A tyrosine on one of the target's loops lies between the two chains' binding loops in spirit only if both reach its stretch of chain, and here they do: the antibody's heavy variable domain (VH) packs against it, while the light variable domain (VL) holds the residues just before it. The target is a DUF4258 domain-containing protein from Actinoplanes, and the binder is an antibody Fv.

Target sequence: MTATLTPAEQQEAERLLAGLHDRGYIDYEQHKTLTAGARVRHRGQQYPEAYRDGTGNIVAVTARNERDVELVVAYDKPRFEGMSRLTVLADYHVEVIG

Starting Fv: VH: QVQLVQSGPEVKKPGASVKVSCKASGYTFTKYPLSWVRQAPGQGLEWLGWIFPQYNVINYAQKFQGRVTMTTDTSTSTASMELRSLRSDDTAVYYCARRFDDDDSTYFDSLIGVFDPWGQGTLVTVSS VL: DIQMTQSPVSLSASVGDRVTITCRASQSIVRDVNWYQQKPGRAPKLLIYYAHRLITGGPSRFSGRGSETEFSLTISSLQPEDFATYYCQQAFIPPWTFGQGTKLEIK

The two are predicted to dock like this:
Amino acid sequence: MTATLTPAEQQEAERLLAGLHDRGYIDYEQHKTLTAGARVRHRGQQYPEAYRDGTGNIVAVTARNERDVELVVAYDKPRFEGMSRLTVLADYHVEVIG
Amino acid sequence: QVQLVQSGPEVKKPGASVKVSCKASGYTFTKYPLSWVRQAPGQGLEWLGWIFPQYNVINYAQKFQGRVTMTTDTSTSTASMELRSLRSDDTAVYYCARRFDDDDSTYFDSLIGVFDPWGQGTLVTVSS
Amino acid sequence: DIQMTQSPVSLSASVGDRVTITCRASQSIVRDVNWYQQKPGRAPKLLIYYAHRLITGGPSRFSGRGSETEFSLTISSLQPEDFATYYCQQAFIPPWTFGQGTKLEIK
Repeated sequence: MTATLTPAEQQEAERLLAGLHDRGYIDYEQHKTLTAGARVRHRGQQYPEAYRDGTGNIVAVTARNERDVELVVAYDKPRFEGMSRLTVLADYHVEVIG
Repeated sequence: QVQLVQSGPEVKKPGASVKVSCKASGYTFTKYPLSWVRQAPGQGLEWLGWIFPQYNVINYAQKFQGRVTMTTDTSTSTASMELRSLRSDDTAVYYCARRFDDDDSTYFDSLIGVFDPWGQGTLVTVSS
Repeated sequence: DIQMTQSPVSLSASVGDRVTITCRASQSIVRDVNWYQQKPGRAPKLLIYYAHRLITGGPSRFSGRGSETEFSLTISSLQPEDFATYYCQQAFIPPWTFGQGTKLEIK
């Protein structure tokens, strides 16, 4: 079950979304199987540390065309101590798991 | 405007160490990983590692583990890379490069291996 | 480590030609390929990231394609300022590895 975002985390999610909007991305309720609240696992090995707990929830789905889909994601645990749980990932960097 | 300005060229003998610096301006220094990449004369590019100042995270390429040290000085927005036990095949231009950011967003995970801008390069010559 | 194999090593072409440079990864890297342009005596400059995304302000004659293991960079109409060496680079698994480079010479 997804943990509720703290007020600070909510503010950061809104900041990430605003950045995407400035780049021409538009909010979507759903893109294929990707929707807010969906459980996802990170695909890729850019941060080997992240594989142990590389799961989280989609907070928002945005797109600016068929190929450019970006997700705001809240990881269950931060990648590094002190880092936010919030990030932006491309659609092909996640796999829906539940 | 984001700029990375590197220290001047170095000439060293085998067995010595070299320290190359990279002064950053035009962005919040601690928010971005900074990588070091080298290019031997007439050759391709080779990544040495990166440092992420905000989180005190360092990742060295295995090939350089034990010979390289990367540091930052946040008060001067300066990154440094020291390469020890130099050999002639360490002769190269050494670049610092920042993680790319396409709109001041922090797409941190999606862009970690994308480099822009680069410093002007520092030639290090190791002559026997 | 992921090996990136570029071809050709070099090529000569005329202004106005369409040219394509290819890059093969030793394992699937999804779309985590970047392309850099390097002119003599200069640092590399990012041109395309995520296989197909042209940087803001980049010339529209450049395009990237591919996925998994096979990638290409195409210049639709070669211009004199495109004389450079081009490198692909994977961003999927550290160490971030580069292709050997393709030197493009204008006839």

Structures and binding changes alike come from a computer model's assessment of each variant, and none is measured. Numbering is sequential along each chain. Binder residues carry VH or VL, and unprefixed residues, such as that tyrosine, Y47, belong to the target. Each design is made from and compared with the parent, the best design so far.

## Design 1: CDR-H2

True or false: VH W50N/Y55L would outperform the parent in predicted binding? False, it would underperform. VH W50 packs on Y47, whereas the smaller asparagine makes no steady contact. VH L55 still meets F80 and M83, as the tyrosine does. Either the lost packing or a poorer fit of leucine could be responsible.

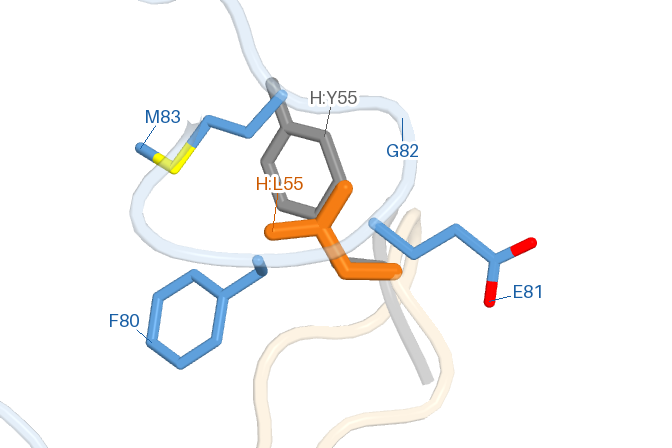
VH Y55L near F80 and M83, with the old side chain gray, the new one orange and target residues blue. Here and below, any dashes link polar atoms that lie close in one sampled model; the text goes by what most predictions agree on, which may be fewer bonds.

## Design 2: CDR-H2 and CDR-H3

Any predicted binding penalty from VH Y55L/D103P? Yes, a penalty. VH D103 packs on the helical R23 and forms a salt bridge with it, while uncharged proline loses touch with the target. Leucine again keeps F80 and M83. Since VH Y55L appears in both weaker designs, it may share the blame, but neither isolates it.

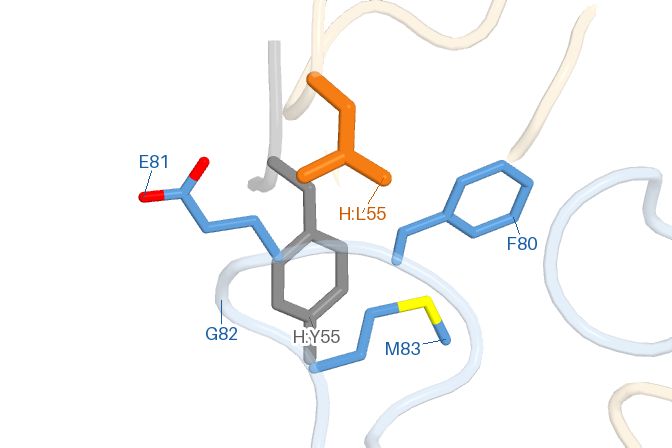
VH Y55L beside target residues F80 through M83.

## Design 3: CDR-H3 and CDR-L1

If the binder carried VH D102E/VL V30Y, would its predicted binding get stronger? Yes, it would. VL V30 packs only on Y92, while the longer tyrosine also reaches R43, whose flat charged group suits an aromatic ring. VH E102 trades a salt bridge with R23 for packing, and VL R31 gains a salt bridge with D91. The credit cannot be divided, and both substitutions enter the parent.

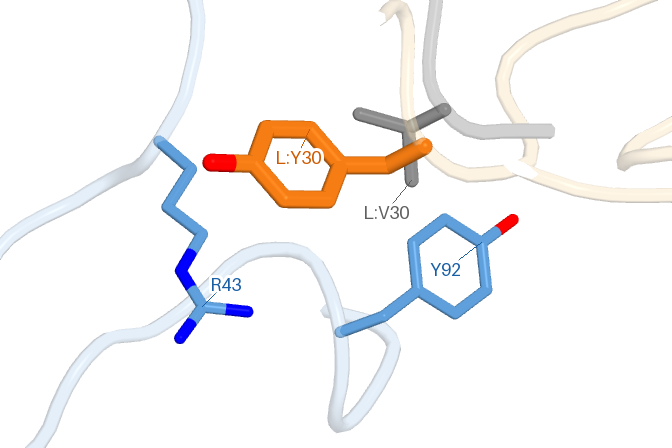
VL V30Y with R43 and Y92.

## Design 4: CDR-L1 and CDR-L3

In what direction, if any, would VL R31W/P94L move predicted binding? It stays about where it is. Tryptophan keeps Y92 and adds R67, but gives up the arginine's salt bridge with D91. VL L94 exchanges proline's contact with P48 for packing on Q46 and Y47 and a backbone hydrogen bond with Q45. Gains and losses may cancel, and the parent stays.

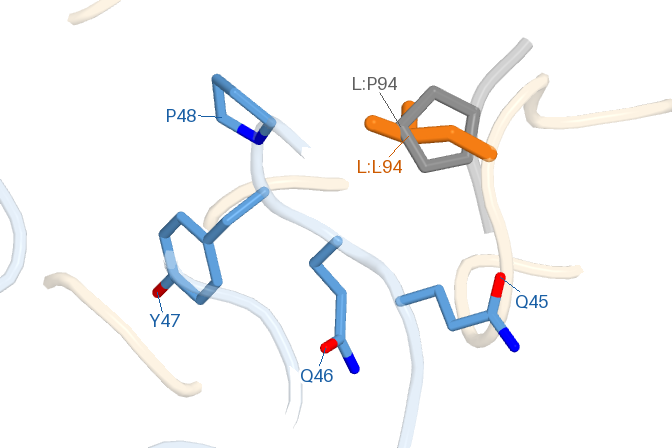
VL P94L along the target loop from Q45 to P48.

## Design 5: CDR-H3 and CDR-L2

True or false: VH S105G/VL Y50W is predicted to bind better than the parent? False, it is predicted to bind worse. VH S105 only grazes R15, and glycine loses even that. VL Y50 brushes E70, A90, Y92 and H93, and tryptophan retains all but H93. Such faint contacts do not explain the decline.

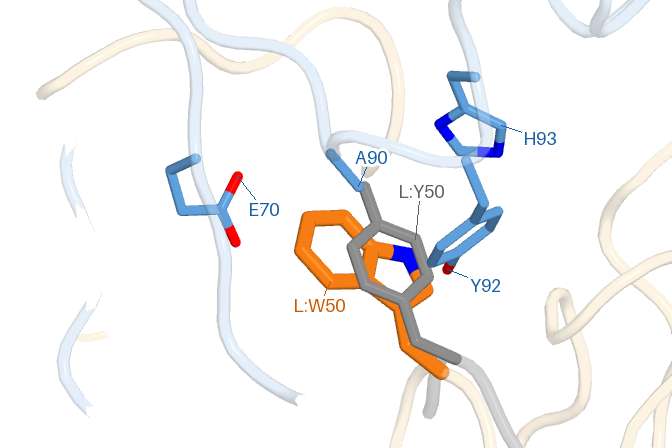
VL Y50W near E70, A90, Y92 and H93.

## Design 6: CDR-L3

Does VL P94L alone carry a predicted penalty? None; it is a bonus. Leucine again leaves P48 to pack on Q46 and Y47, and VH W50 picks up P48. Unlike proline, leucine has a backbone NH to donate, which probably enables the new hydrogen bond with Q45. The substitution is carried forward, and its gain suggests that VL R31W offsets it in design 4.

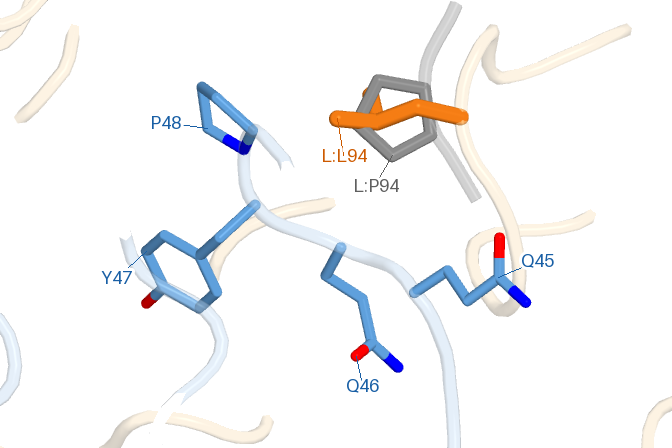
VL P94L with Q45, Q46, Y47 and P48.

## Design 7: CDR-H2 and CDR-L1

Would VH W50H/VL Y30F strengthen modelled binding? No, it would stay about the same. Phenylalanine keeps R43 and Y92, so the tyrosine hydroxyl looks dispensable. Histidine gives up the packing of VH W50 on Y47 and P48 and merely skims Q46, but VH F52 now meets Y47 and may compensate.

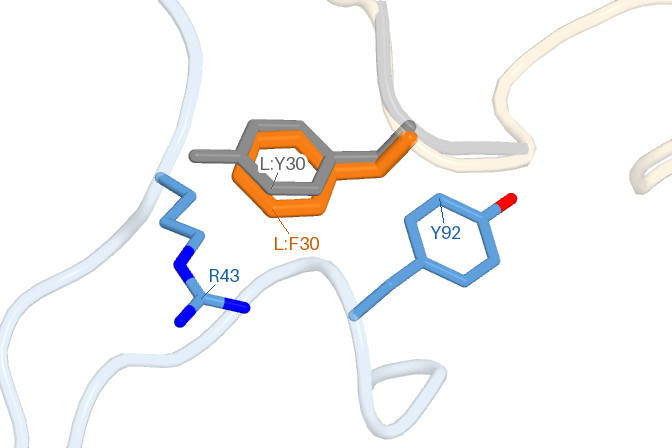
VL Y30F alongside R43 and Y92.

## Design 8: CDR-L3

Which way, if any, would VL A91G/I93V shift computed binding? Neither way to speak of. VL residue 91 only brushes Q46 as alanine or glycine, and valine packs on Q45 as isoleucine does. Trimming a carbon from each side chain leaves their contacts intact.

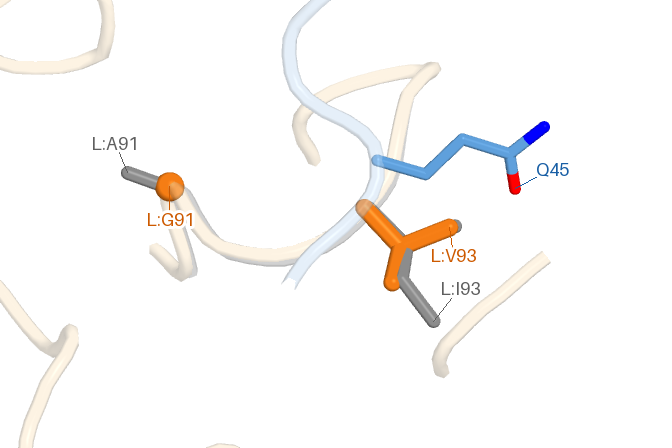
VL A91G/I93V next to Q45.

## Design 9: CDR-H3

True or false: VH F108M/I112D would beat the parent in predicted binding? False, it would fall short. Methionine keeps V88 but swaps L20 for E70. Aspartate replaces the packing of VH I112 on Q46 and Y47 with a hydrogen bond to Y47 and a salt bridge with R79. VL F92 and VL L94 also lose backbone hydrogen bonds to Q46 and Q45, respectively. Charged groups are costly to strip of water, so the new polar contacts may not repay the lost packing, though neither substitution is tested alone.

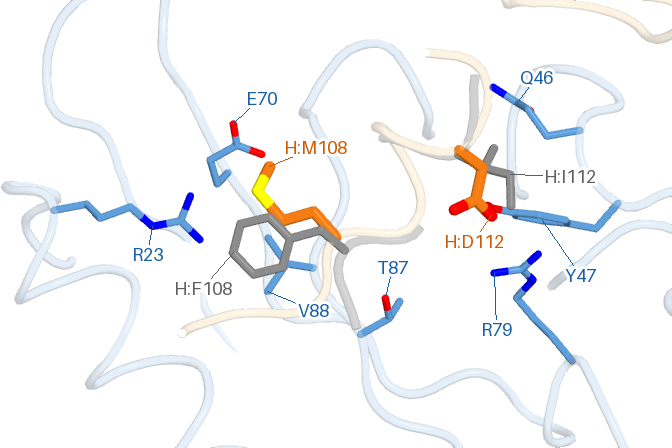
VH F108M/I112D among target residues including Q46, Y47, E70, R79 and V88.

## Design 10: CDR-L1

Is a binding penalty expected from VL D32V? Yes, it is. Aspartate packs on Y92 and hydrogen-bonds to H93, whereas valine touches both but cannot make that bond. The hydrogen bonds from VH S110 to H93 and from VL R53 to Y25 disappear too. A branched, nonpolar group seems to unsettle this polar neighborhood.

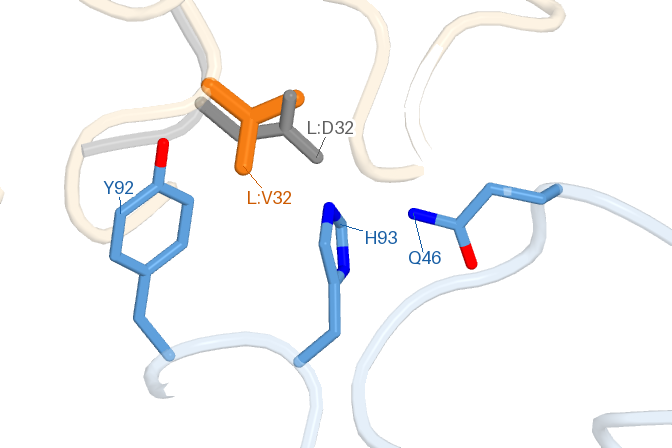
VL D32V near Q46, Y92 and H93.

## Design 11: CDR-H3

If the binder carried VH Y107M, would its modelled binding get stronger? Yes, it would. Tyrosine packs on L16 while its backbone hydrogen-bonds to T87 and V88. Methionine loses those bonds but lies along the helix, against L16, G19 and L20. A flexible, nonpolar chain plausibly fits the space that glycine leaves beside the leucines. The substitution joins the parent.

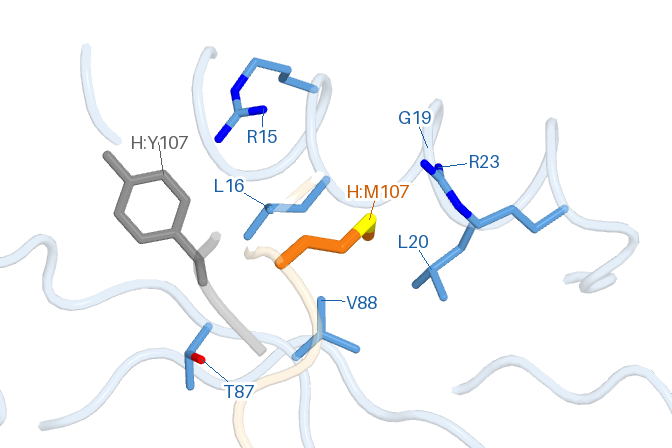
VH Y107M with target residues including L16, G19, L20, T87 and V88.

## Design 12: CDR-L1

In what direction, if any, would VL D32L move predicted binding? Downward. Leucine packs on H93 but loses aspartate's hydrogen bond to it and the contact with Y92. VL Y50 gains contacts with both, while VH D109 loses its hold on Y47, V88 and L89. As with valine, nonpolar bulk here appears to disturb the neighbors.

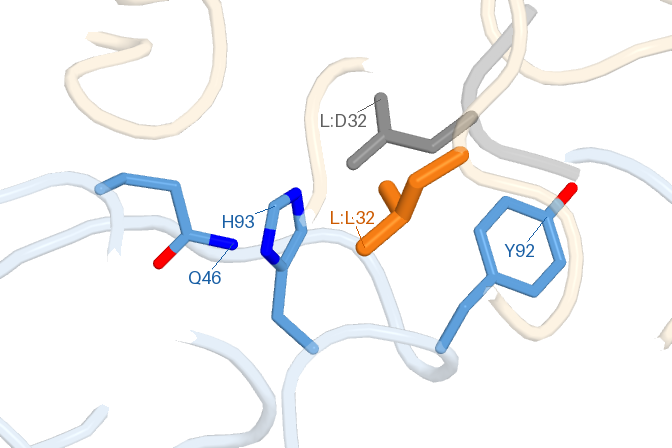
VL D32L beside Q46, Y92 and H93.

## Design 13: CDR-L2

True or false: VL I55V is expected to outperform the parent? False, the two would roughly tie. Neither isoleucine nor valine makes steady contact with the target. VL R31 no longer sits close to the like-charged R67, but that brings no evident benefit.

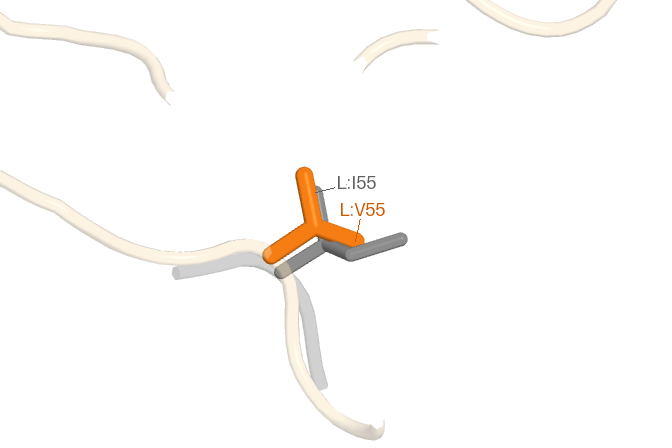
VL I55V, with no target residue close enough to be drawn.

## Design 14: CDR-H3

Any predicted penalty from VH F108W? None, and no bonus either. Both rings pack on L20, R23, E70 and V88, so the site seems to have room for either. Nearby, VH M107 trades G19 and L20 for backbone bonds to T87 and V88, and VH D103 exchanges its salt bridge with R23 for a backbone hydrogen bond.

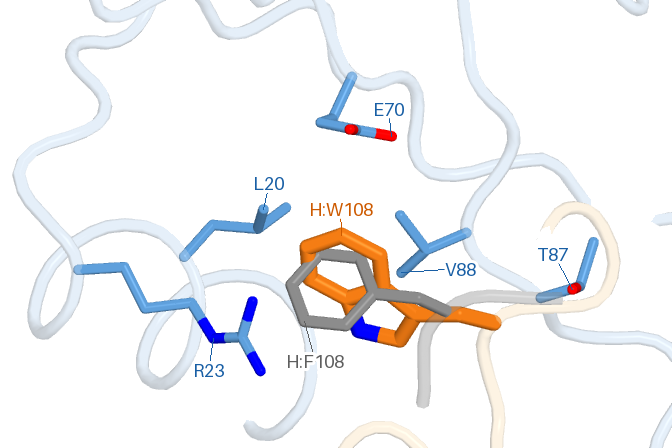
VH F108W among L20, R23, E70, T87 and V88.

## Design 15: CDR-H3 and CDR-L3

Would VH D103E/VL F92W make computed binding stronger? No, it would remain much the same. Glutamate preserves the salt bridge with R23 and adds packing. Tryptophan keeps the phenylalanine's contacts with R43, G44 and H93 and its backbone bonds to Q45 and Q46, and also reaches Y92. Both conserve the original chemistry, and the added contacts bring no clear gain.

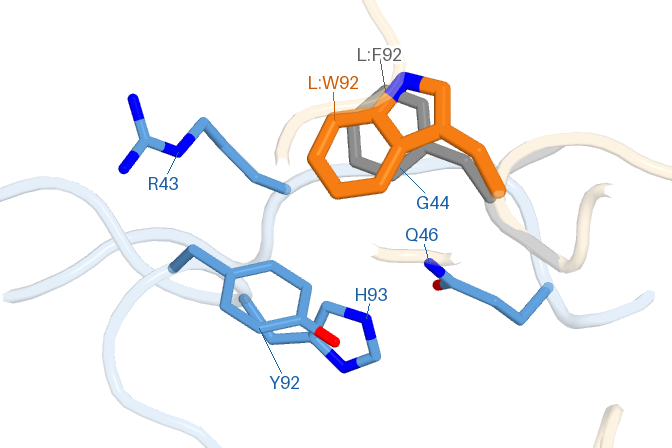
VL F92W with R43, G44, Q46, Y92 and H93.

## Design 16: CDR-H3

Which way, if any, would VH D109W push predicted binding? It stays put. Aspartate hydrogen-bonds to Y47, forms a salt bridge with R79 and packs on L89. Tryptophan gives these up to pack on F80, M83 and T87, keeping the backbone bond with V88. Nonpolar packing apparently makes up for the lost polar contacts.

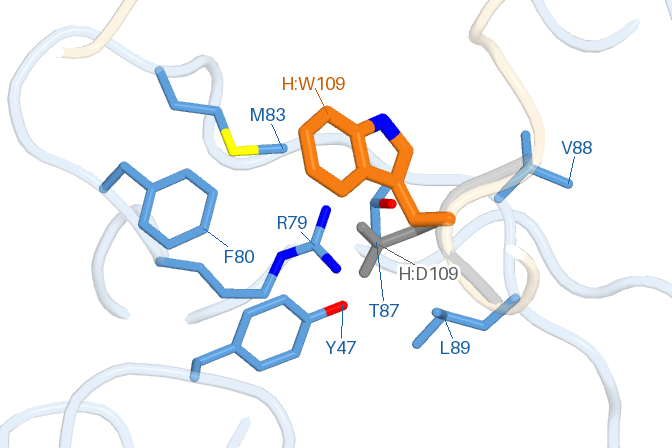
VH D109W among target residues including Y47, R79, F80, M83 and T87.

## Design 17: CDR-L1

True or false: VL D32G would surpass the parent in modelled binding? False, they would come out about level. Glycine loses the hydrogen bond to H93 and only grazes Y92, while VL Y50 gains packing on A90 and Y92. That bond therefore looks dispensable, and the trouble with valine and leucine is more likely their nonpolar bulk.

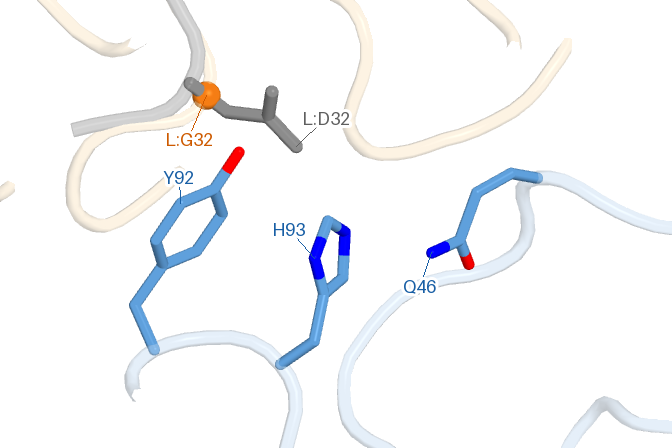
VL D32G near Q46, Y92 and H93.

## The resulting binder

The best overall is design 11, which carries VH D102E/Y107M and VL V30Y/P94L. It is predicted to bind far better than the starting Fv, and its interface is modelled with confidence.

Its sequence: VH: QVQLVQSGPEVKKPGASVKVSCKASGYTFTKYPLSWVRQAPGQGLEWLGWIFPQYNVINYAQKFQGRVTMTTDTSTSTASMELRSLRSDDTAVYYCARRFDEDDSTMFDSLIGVFDPWGQGTLVTVSS VL: DIQMTQSPVSLSASVGDRVTITCRASQSIYRDVNWYQQKPGRAPKLLIYYAHRLITGGPSRFSGRGSETEFSLTISSLQPEDFATYYCQQAFILPWTFGQGTKLEIK

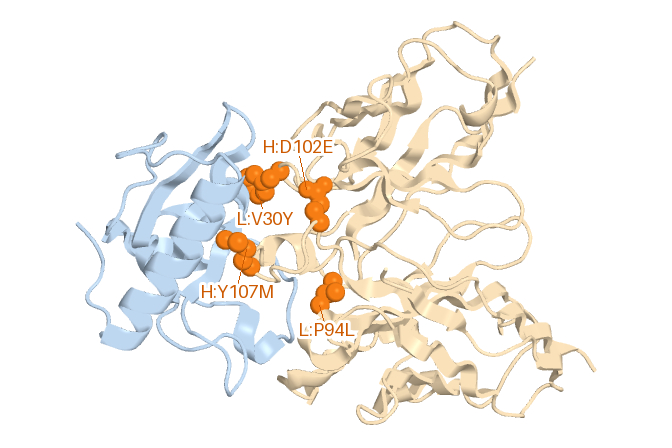
The whole final complex, with the target pale blue, the binder pale orange and side chains that differ from the start as orange spheres.

## What the target wants

Along the loop from R43 to P48, the predictions favor packing combined with backbone hydrogen bonds: leucine rather than proline at VL 94, an aromatic at VL 92, and isoleucine or valine at VL 93. An aromatic at VL 30 spans R43 and Y92, though its gain comes together with VH D102E. Arginine at VL 31, paired with D91, appears preferable to tryptophan.

At the helix bearing L16, G19 and L20, they favor methionine over tyrosine at VH 107, accompanied by phenylalanine or tryptophan at VH 108 and an acidic VH 103 facing R23. VH 109 accepts either aspartate toward R79 or tryptophan toward F80 and M83, with its backbone bonded to V88 in both cases.

The clearest thing to avoid is a branched, nonpolar side chain at VL 32, where aspartate and glycine are predicted to serve about equally. The evidence against VH W50N, Y55L, D103P, S105G, F108M and I112D, and against VL Y50W, comes only from pairs, so it argues more cautiously for keeping the original residues. Throughout, the predictions favor a good local fit, and an added contact or salt bridge is no guarantee of improvement.